# Residue replacements in a minibinder for a DUF7007 protein

The target is a DUF7007 domain-containing protein from Alphaproteobacteria, and the sequence used may be one domain of it.

Target sequence: MHTPWGSAQHSTTYAEGIEFHSTASHGGFKLSADRNRIVHPLLRADDAFYEEDCAWAAMALTFPELFTSFEKRCASETLKDWEPDAWEAIFATVLAHGESHVKDRRAFELEHASDWIVISALRSDHHPGMTEVIATRAGRRDHGGEERRFLVPSPEYEAGRFGFVIDEARHAAYDGPSSFASWTGRAAA

Starting minibinder, 65 residues: MDKLIRLRIRSKQDEKELREFLEAYPDNYSYAYFNEPKGIAEVNIKPDASRFFRRPLMPYAKRIR

Modelled complex:
């Protein structure tokens, strides 16, 4: 029993053409072709595999009779958080702020597109009372993206849901000795 | 060896849904007890219980102090 996650060690049949496969490290649903055609196009996987962390939620939406009320509620929350575009299209609705992790992150990134957002922070070894931070534009962790360091007063520093927002008028750019043990080493790697 | 976990039950609806869920997956646990006055369910998870069974329970897991 081959899956994208390795050979299945245990399998459970939920219905004809709907099976769950567990591997050593992961697991998920596998649908027959007939079952897979029923899945809404915005959620349908070409290989008919639906992994156990997120994609599985499409199974509870598509075949609700096979799942408990608890699982259907968990699936709805999963889809709202991680597939908001599909959810909104399927149910002809708009998710509000706080209802979707992905939408909230997108809104934050758009609002702060030109801002330096902290992605790493340590108390400064060199400036008592200060926190040394590494920031990127919009908090993006893209390869090749520009990183800058800042000093933030430690009482002011508070990690936000998507990162602390630098105010360049109040938070000094910092090019002195690094408190990050691997700052230079990570740049070389 | 089975592992006892404690789950916080925040409402009567949560309890009903958790009972239904446990009844649908009887091979993953050996014992379940609902302490309704304290709003806690105790579930004895088998060592071979699937990750798919365990994962939805994590939001209810009580932080023990």
């Amino acid at each position: 029993m081959h899956t994208p996650w390795g050979s299945a060690q245990h399998s459970t049949t939920y219905a004809e053409g709907i099976e769950f496969h567990s591997t050593a490290s992961h697991g998920g649903f596998k649908l027959s072709a007939d079952r897979n055609r029923i899945v809404h196009p915005l959620l349908r996987a070409d290989d008919a595999f639906y992994e156990e962390d997120c994609a599985w939620a499409a199974m509870a939406l598509t075949f609700p009779e096979l799942f408990t009320s608890f699982e259907k509620r968990c699936a709805s929350e999963t889809l709202k958080d991680w597939e908001p575009d599909a959810w909104e299209a399927i149910f002809a609705t708009v998710l509000a702020h706080g209802e979707s992790h992905v939408k909230d992150r997108r809104a934050f990134e758009l609002e702060h597109a030109s801002d330096w957002i902290v992605i790493s922070a340590l108390r400064s070894d060199h400036h008592p009372g200060m926190t040394e931070v590494i920031a990127t534009r919009a908090g993006r962790r893209d390869h090749g993206g520009e990183e800058r360091r800042f000093l933030v007063p430690s009482p002011e520093y508070e990690a936000g849901r998507f990162g602390f927002v630098i105010d360049e008028a109040r938070h000094a750019a910092y090019d002195g000795p690094s408190s990050f043990a691997s700052w230079t080493g990570r740049a070389a790697a | 060896m089975d592992k006892l976990i404690r789950l916080r039950i925040r409402s009567k609806q949560d309890e009903k849904e958790l009972r239904e869920f446990l009844e649908a997956y009887p091979d993953n646990y050996s014992y379940a007890y609902f302490n309704e006055p304290k709003g806690i369910a105790e579930v004895n998870i088998k060592p071979d219980a699937s990750r798919f069974f365990r994962r939805p329970l994590m939001p209810y897991a009580k932080r023990i102090r």

The target's site combines aromatic residues from strands (Y14, F20, F29) and helices (W56, F70) with charged helical residues such as E71 and R73. Its loops contribute T23 through H26, acidic E52 and D53, and F67 and T68.

Every structure and effect on binding described here comes from computation, not experiment. Each step modifies the running best, initially the starting design, and is compared with it.

## Step 1: Y25N and F52S

Is binding to the target enhanced by the Y25N/F52S variant?

Result: No, predicted binding is greatly diminished, and no reliable bound arrangement emerges. Binder Y25 normally hydrogen-bonds to target Y14 and E71, while binder F52 nestles among target F20, F29, E52 and W56. Small polar side chains probably cannot fill the space of these rings, though neither replacement is isolated.

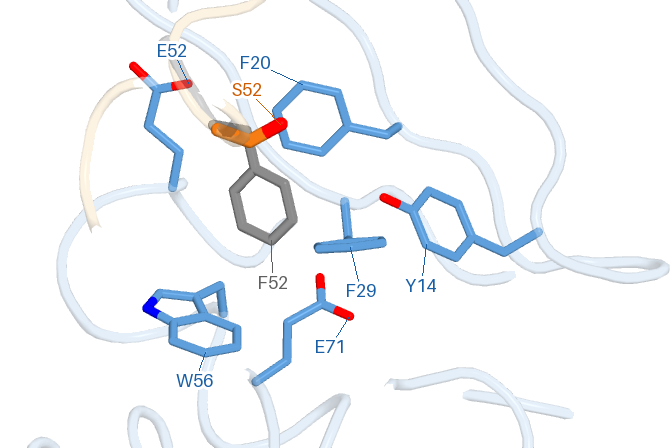
F52S overlaid on the earlier pose near target Y14, F20, F29 and W56, with the old side chain gray, the new one orange and target residues blue. Each close-up shows one of several predicted models, with close polar atoms joined by dashes; the text counts only contacts that most of the models share.

## Step 2: R51Y and Y60T

Is the R51Y/Y60T variant likely to gain or lose affinity?

Result: It is likely to lose much of its affinity, and its placement becomes uncertain. In the running best, binder R51 hydrogen-bonds to the backbone of target T23, A24 and H26 and forms a salt bridge with target E52. Binder Y60 meets target F70 and R73. Losing the charge at 51, the ring at 60, or both could be responsible.

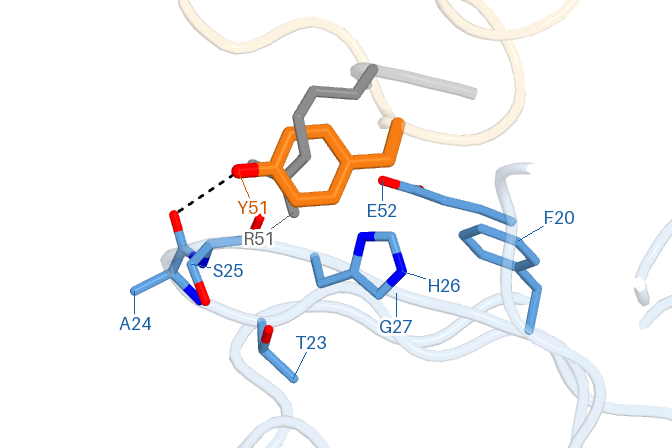
R51Y beside target F20, T23 through G27, and E52.

## Step 3: F52L

Does the F52L variant gain or lose affinity compared with the running best?

Result: It loses predicted affinity. On the binder's second helix, leucine keeps target F20 and reaches Y14 but gives up F29, E52 and W56. Binder E20 also loses its hydrogen bonding to target S69. The smaller side chain seems to fill this aromatic pocket less well.

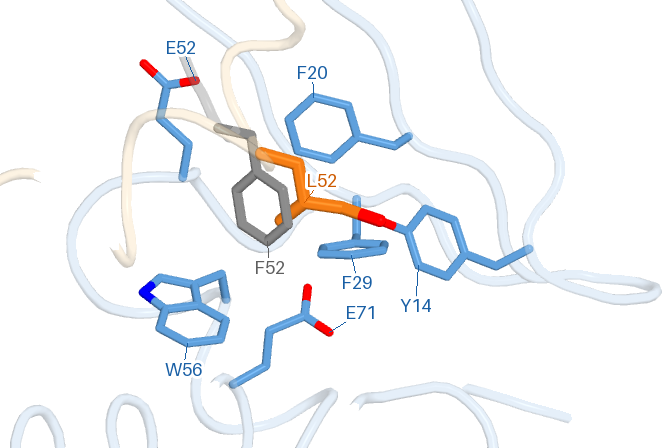
F52L with target Y14, F20, F29, E52 and W56.

## Step 4: F21D

Does F21D enhance binding to the target?

Result: No, modelled binding is sharply diminished, with no dependable pose. F21, on the binder's first helix, lies against target F70 and E71. Aspartate removes the ring and would bring a negative charge near that glutamate, both plausibly harmful.

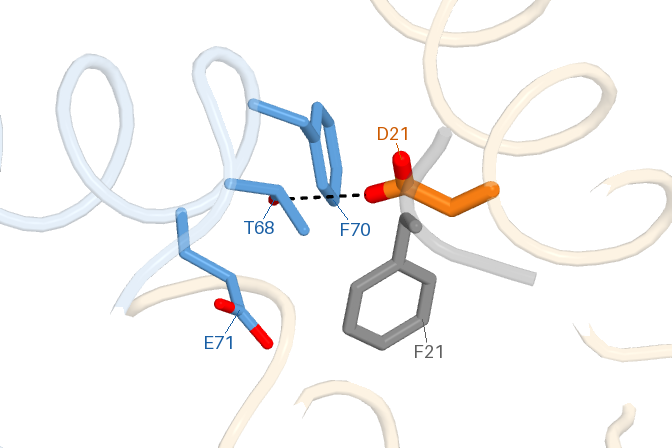
F21D with target T68, F70 and E71.

## Step 5: F21Y

Would you expect the F21Y variant to gain or lose affinity?

Result: It is likely to gain affinity, and it becomes the running best. Tyrosine meets target F70 and E71 just as phenylalanine does, so the contacts do not explain the gain. Its hydroxyl may suit the partly polar surroundings.

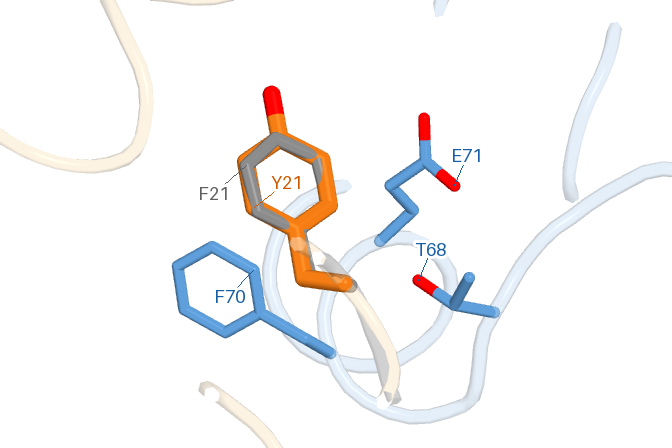
F21Y with target T68, F70 and E71.

## Step 6: F52L alongside Y21

With binder Y21 in place, does the F52L variant gain or lose affinity?

Result: It loses a great deal of computed affinity and cannot be placed reliably. As in step 3, leucine alone appears unable to reproduce the ring's fit against target F20, F29, E52 and W56.

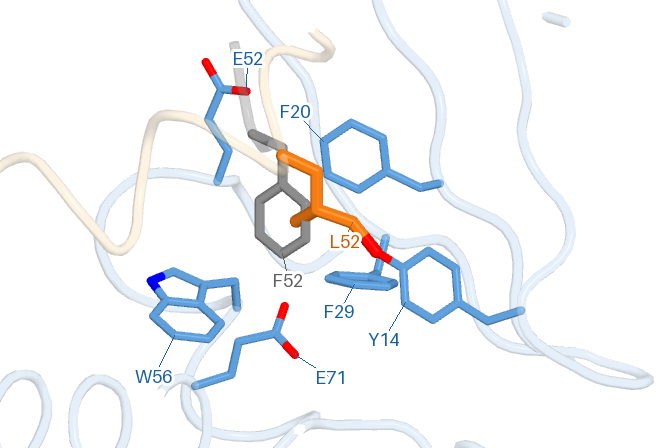
F52L near target F20, F29, E52 and W56.

## Step 7: F52L and P56I

Is binding enhanced by the F52L/P56I variant?

Result: No, predicted binding is essentially unaltered, so neither replacement is kept. Binder L52 now contacts target F20, F29 and W56. One helical turn away, binder I56 extends proline's contact with target F70 to W56, E71 and C74. Only P56I separates this variant from step 6, so it offsets the cost of F52L, probably by adding nonpolar surface.

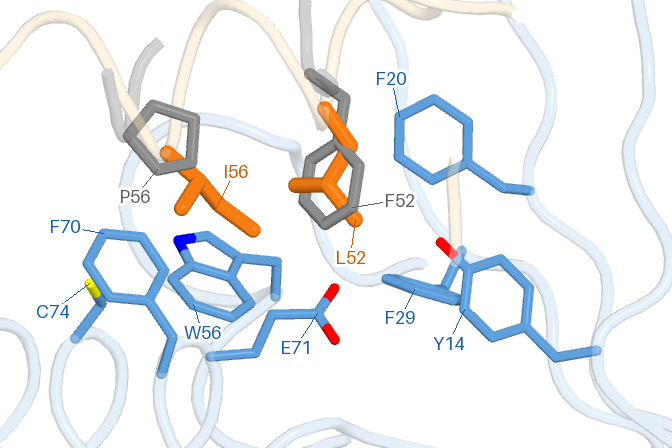
F52L and P56I among target F20, F29, W56, F70, E71 and C74.

## Step 8: Y60K

Is a gain or a loss of affinity more likely for Y60K?

Result: A large loss is likely, and the model settles on no trustworthy complex. Y60, on the binder's second helix, rests against target F70 and hydrogen-bonds to target R73. Lysine lacks the flat ring and may be repelled by that arginine.

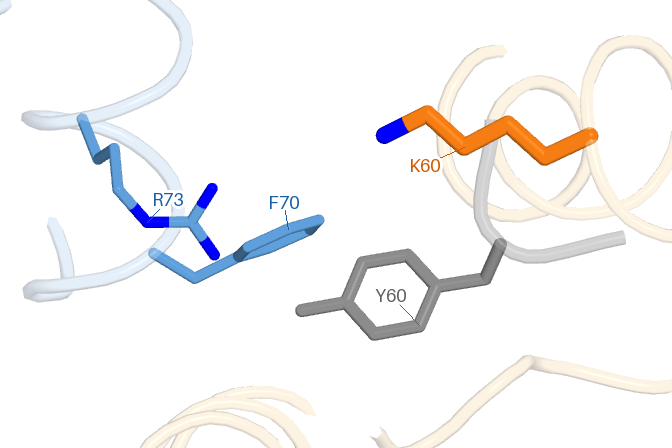
Y60K overlaid on the earlier pose, with target F70 and R73.

## Step 9: I9Y and P59D

Compared with the running best, does the I9Y/P59D variant gain or lose affinity?

Result: It gains predicted affinity, and both replacements carry forward. Binder loop position 9 has no persistent target contact before or after, and position 59 goes from none to merely grazing target W56 and T78. Elsewhere, binder E17, L18 and R51 pick up target S69, F70 and S22, respectively, while binder E20 leaves target T68 and S69. Removing a helical proline may let the binder settle differently, but neither replacement can be credited alone.

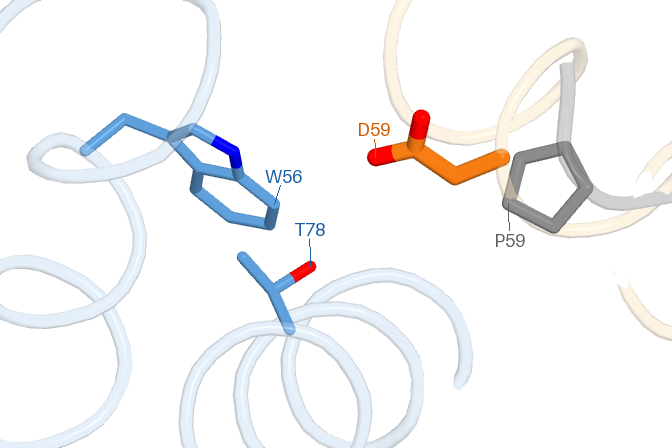
P59D near target W56 and T78, with the old binder overlaid on the new pose.

## Step 10: Y21Q and P56Y

Do Y21Q and P56Y together enhance binding?

Result: No, computed binding is severely diminished, leaving the pose in doubt. In the running best, binder Y21 touches target F70 and E71, and binder P56 touches target F70 and C74. Glutamine sacrifices a ring, and tyrosine may be too bulky at 56, but their effects cannot be separated.

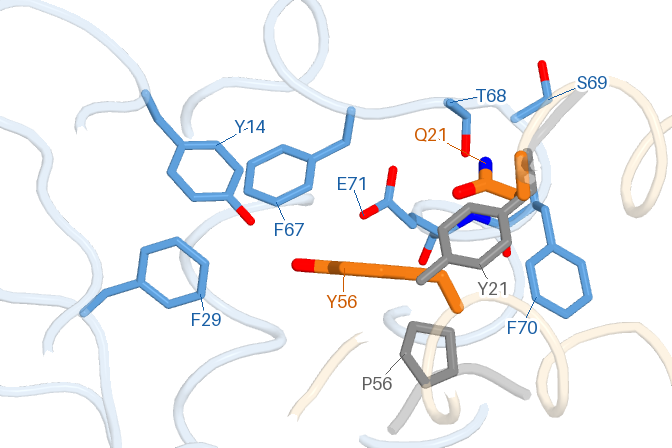
Y21Q and P56Y overlaid on the earlier pose, with target Y14, F29 and F67 through E71.

## Step 11: D14I

Is the D14I variant likely to gain or lose affinity?

Result: Likely neither; predicted affinity holds, and the running best stays. On the binder's first helix, a salt bridge to target R73 gives way to nonpolar contact with the same residue. Arginine offers both a charged tip and a hydrocarbon stem, which may make this an even trade.

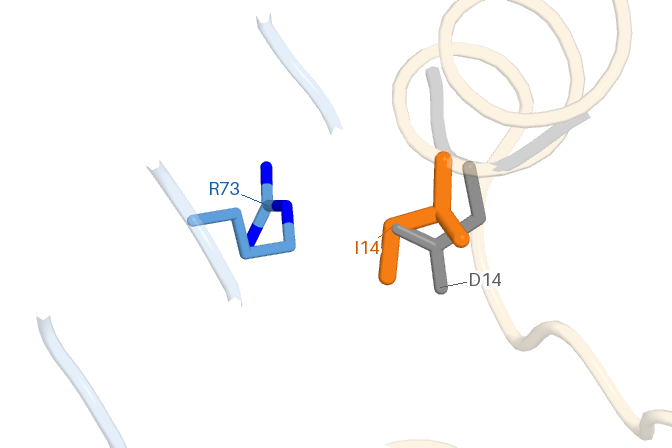
D14I beside target R73.

## Step 12: D14I and P56I

Does the D14I/P56I variant gain or lose affinity relative to the running best?

Result: It gains modelled affinity, and both replacements are kept. Binder I14 again trades the salt bridge for packing against target R73. Binder I56 touches target W56 and F70, where proline touches F70 and C74. Binder F52 adds target F67, and binder R55 forms a salt bridge with target E52, while binder Y25 loosens from target E71.

Because D14I alone is neutral, P56I appears to make the difference, perhaps by spanning the target's aromatic rings. Whether the gain also needs I14 is untested.

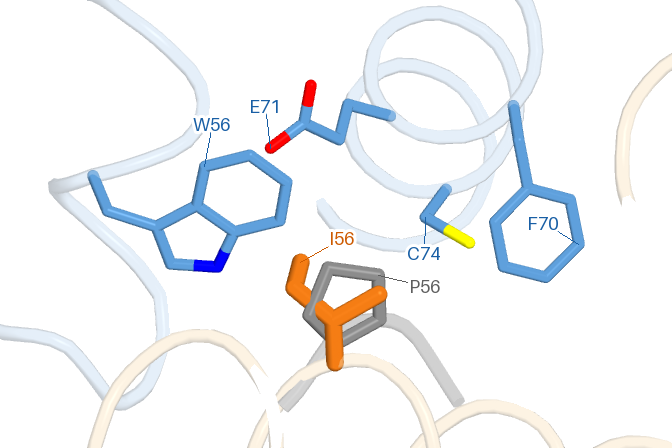
P56I with target W56, F70, E71 and C74.

## Step 13: K3L and I5V

Is binding enhanced by the K3L/I5V variant?

Result: No, expected binding is essentially unaltered, and the pair is dropped. Both positions lie on the binder's first strand, without lasting target contact before or after. Binder R55 and L57 gain packing against target E52 and F70, respectively, to no evident benefit.

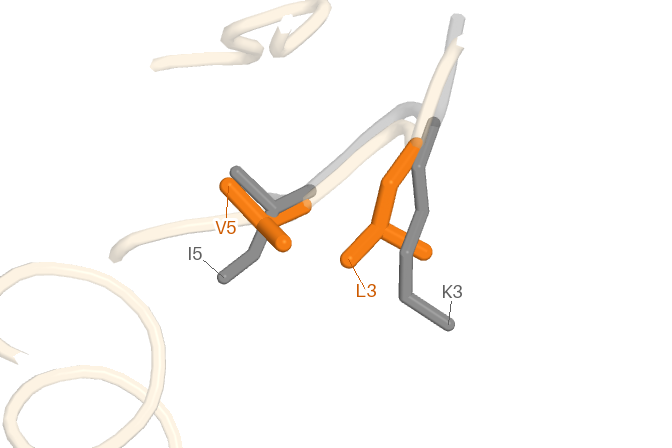
K3L and I5V, with no target residue near enough to draw.

## Step 14: E17K and R63E

Would you expect affinity to rise or fall with E17K and R63E?

Result: It is predicted to fall steeply, with no convincing bound arrangement. Binder E17 normally touches target S69 and F70 and pairs with target R73, while binder R63 lies against target E77. Each reversal would put like charges together, so either or both could account for the loss.

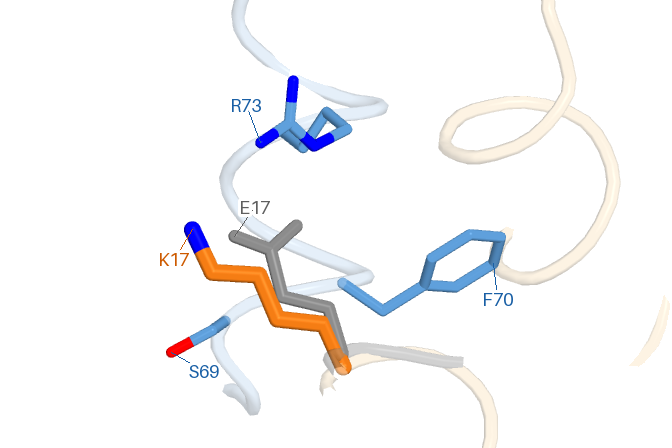
E17K overlaid on the earlier pose, with target S69, F70 and R73.

## Step 15: Y21L and Y25H

Does the Y21L/Y25H variant gain or lose affinity against the running best?

Result: It loses much of its predicted affinity. Binder Y21 spans target T68, F70 and E71, whereas leucine reaches only E71. Binder H25 hydrogen-bonds to target E71, which Y25 only brushes, but binder I14 loses its packing against target R73, as does binder E17 against target S69 and F70. The ring at 21 may seat the first helix, although Y25H could share the blame.

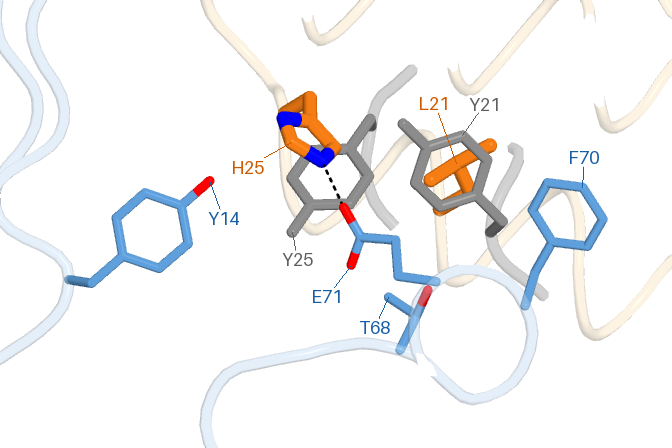
Y21L and Y25H with target Y14, T68, F70 and E71.

## The final design

The best design comes from step 12 and carries I9Y, D14I, F21Y, P56I and P59D. Its predicted binding is far better than the starting design's, and its interface is modelled with confidence.

Final sequence: MDKLIRLRYRSKQIEKELREYLEAYPDNYSYAYFNEPKGIAEVNIKPDASRFFRRILMDYAKRIR

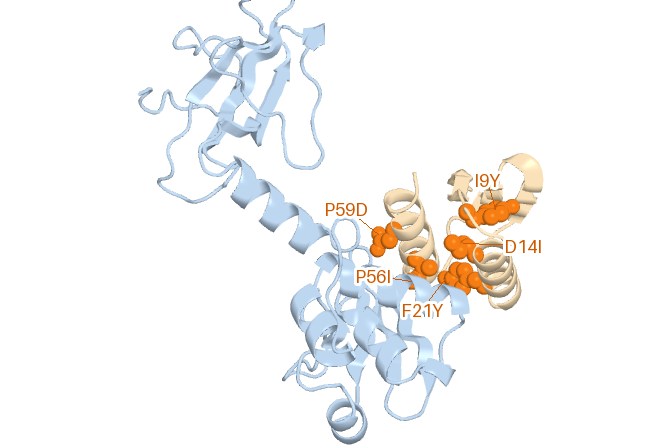
The whole final complex, with the target pale blue, the binder pale orange and side chains that differ from the start as orange spheres.

## What this target wants from a binder

The predictions favor nonpolar cover for the target's aromatic residues. Phenylalanine at binder position 52 fits target F20, F29, W56 and F67, and isoleucine at 56 spans target W56 and F70. Binder Y21, preferred over phenylalanine, joins binder L18 and Y60 around target F70.

Around this core, the favored design has complementary charges: binder E17 faces target R73, and binder R51 and R55 face the target's acidic E52 and D53 loop. Binder position 14 tolerates aspartate or isoleucine, while binder Y9 and D59 help as a pair despite little direct contact.

The predictions argue against aspartate at binder position 21, lysine at 60, and leucine at 52 without isoleucine at 56. Paired replacements also suggest avoiding other nonaromatic residues at 21, a bulky ring at 56, loss of arginine at 51, and charge reversals at 17 and 63, though their individual costs remain unresolved.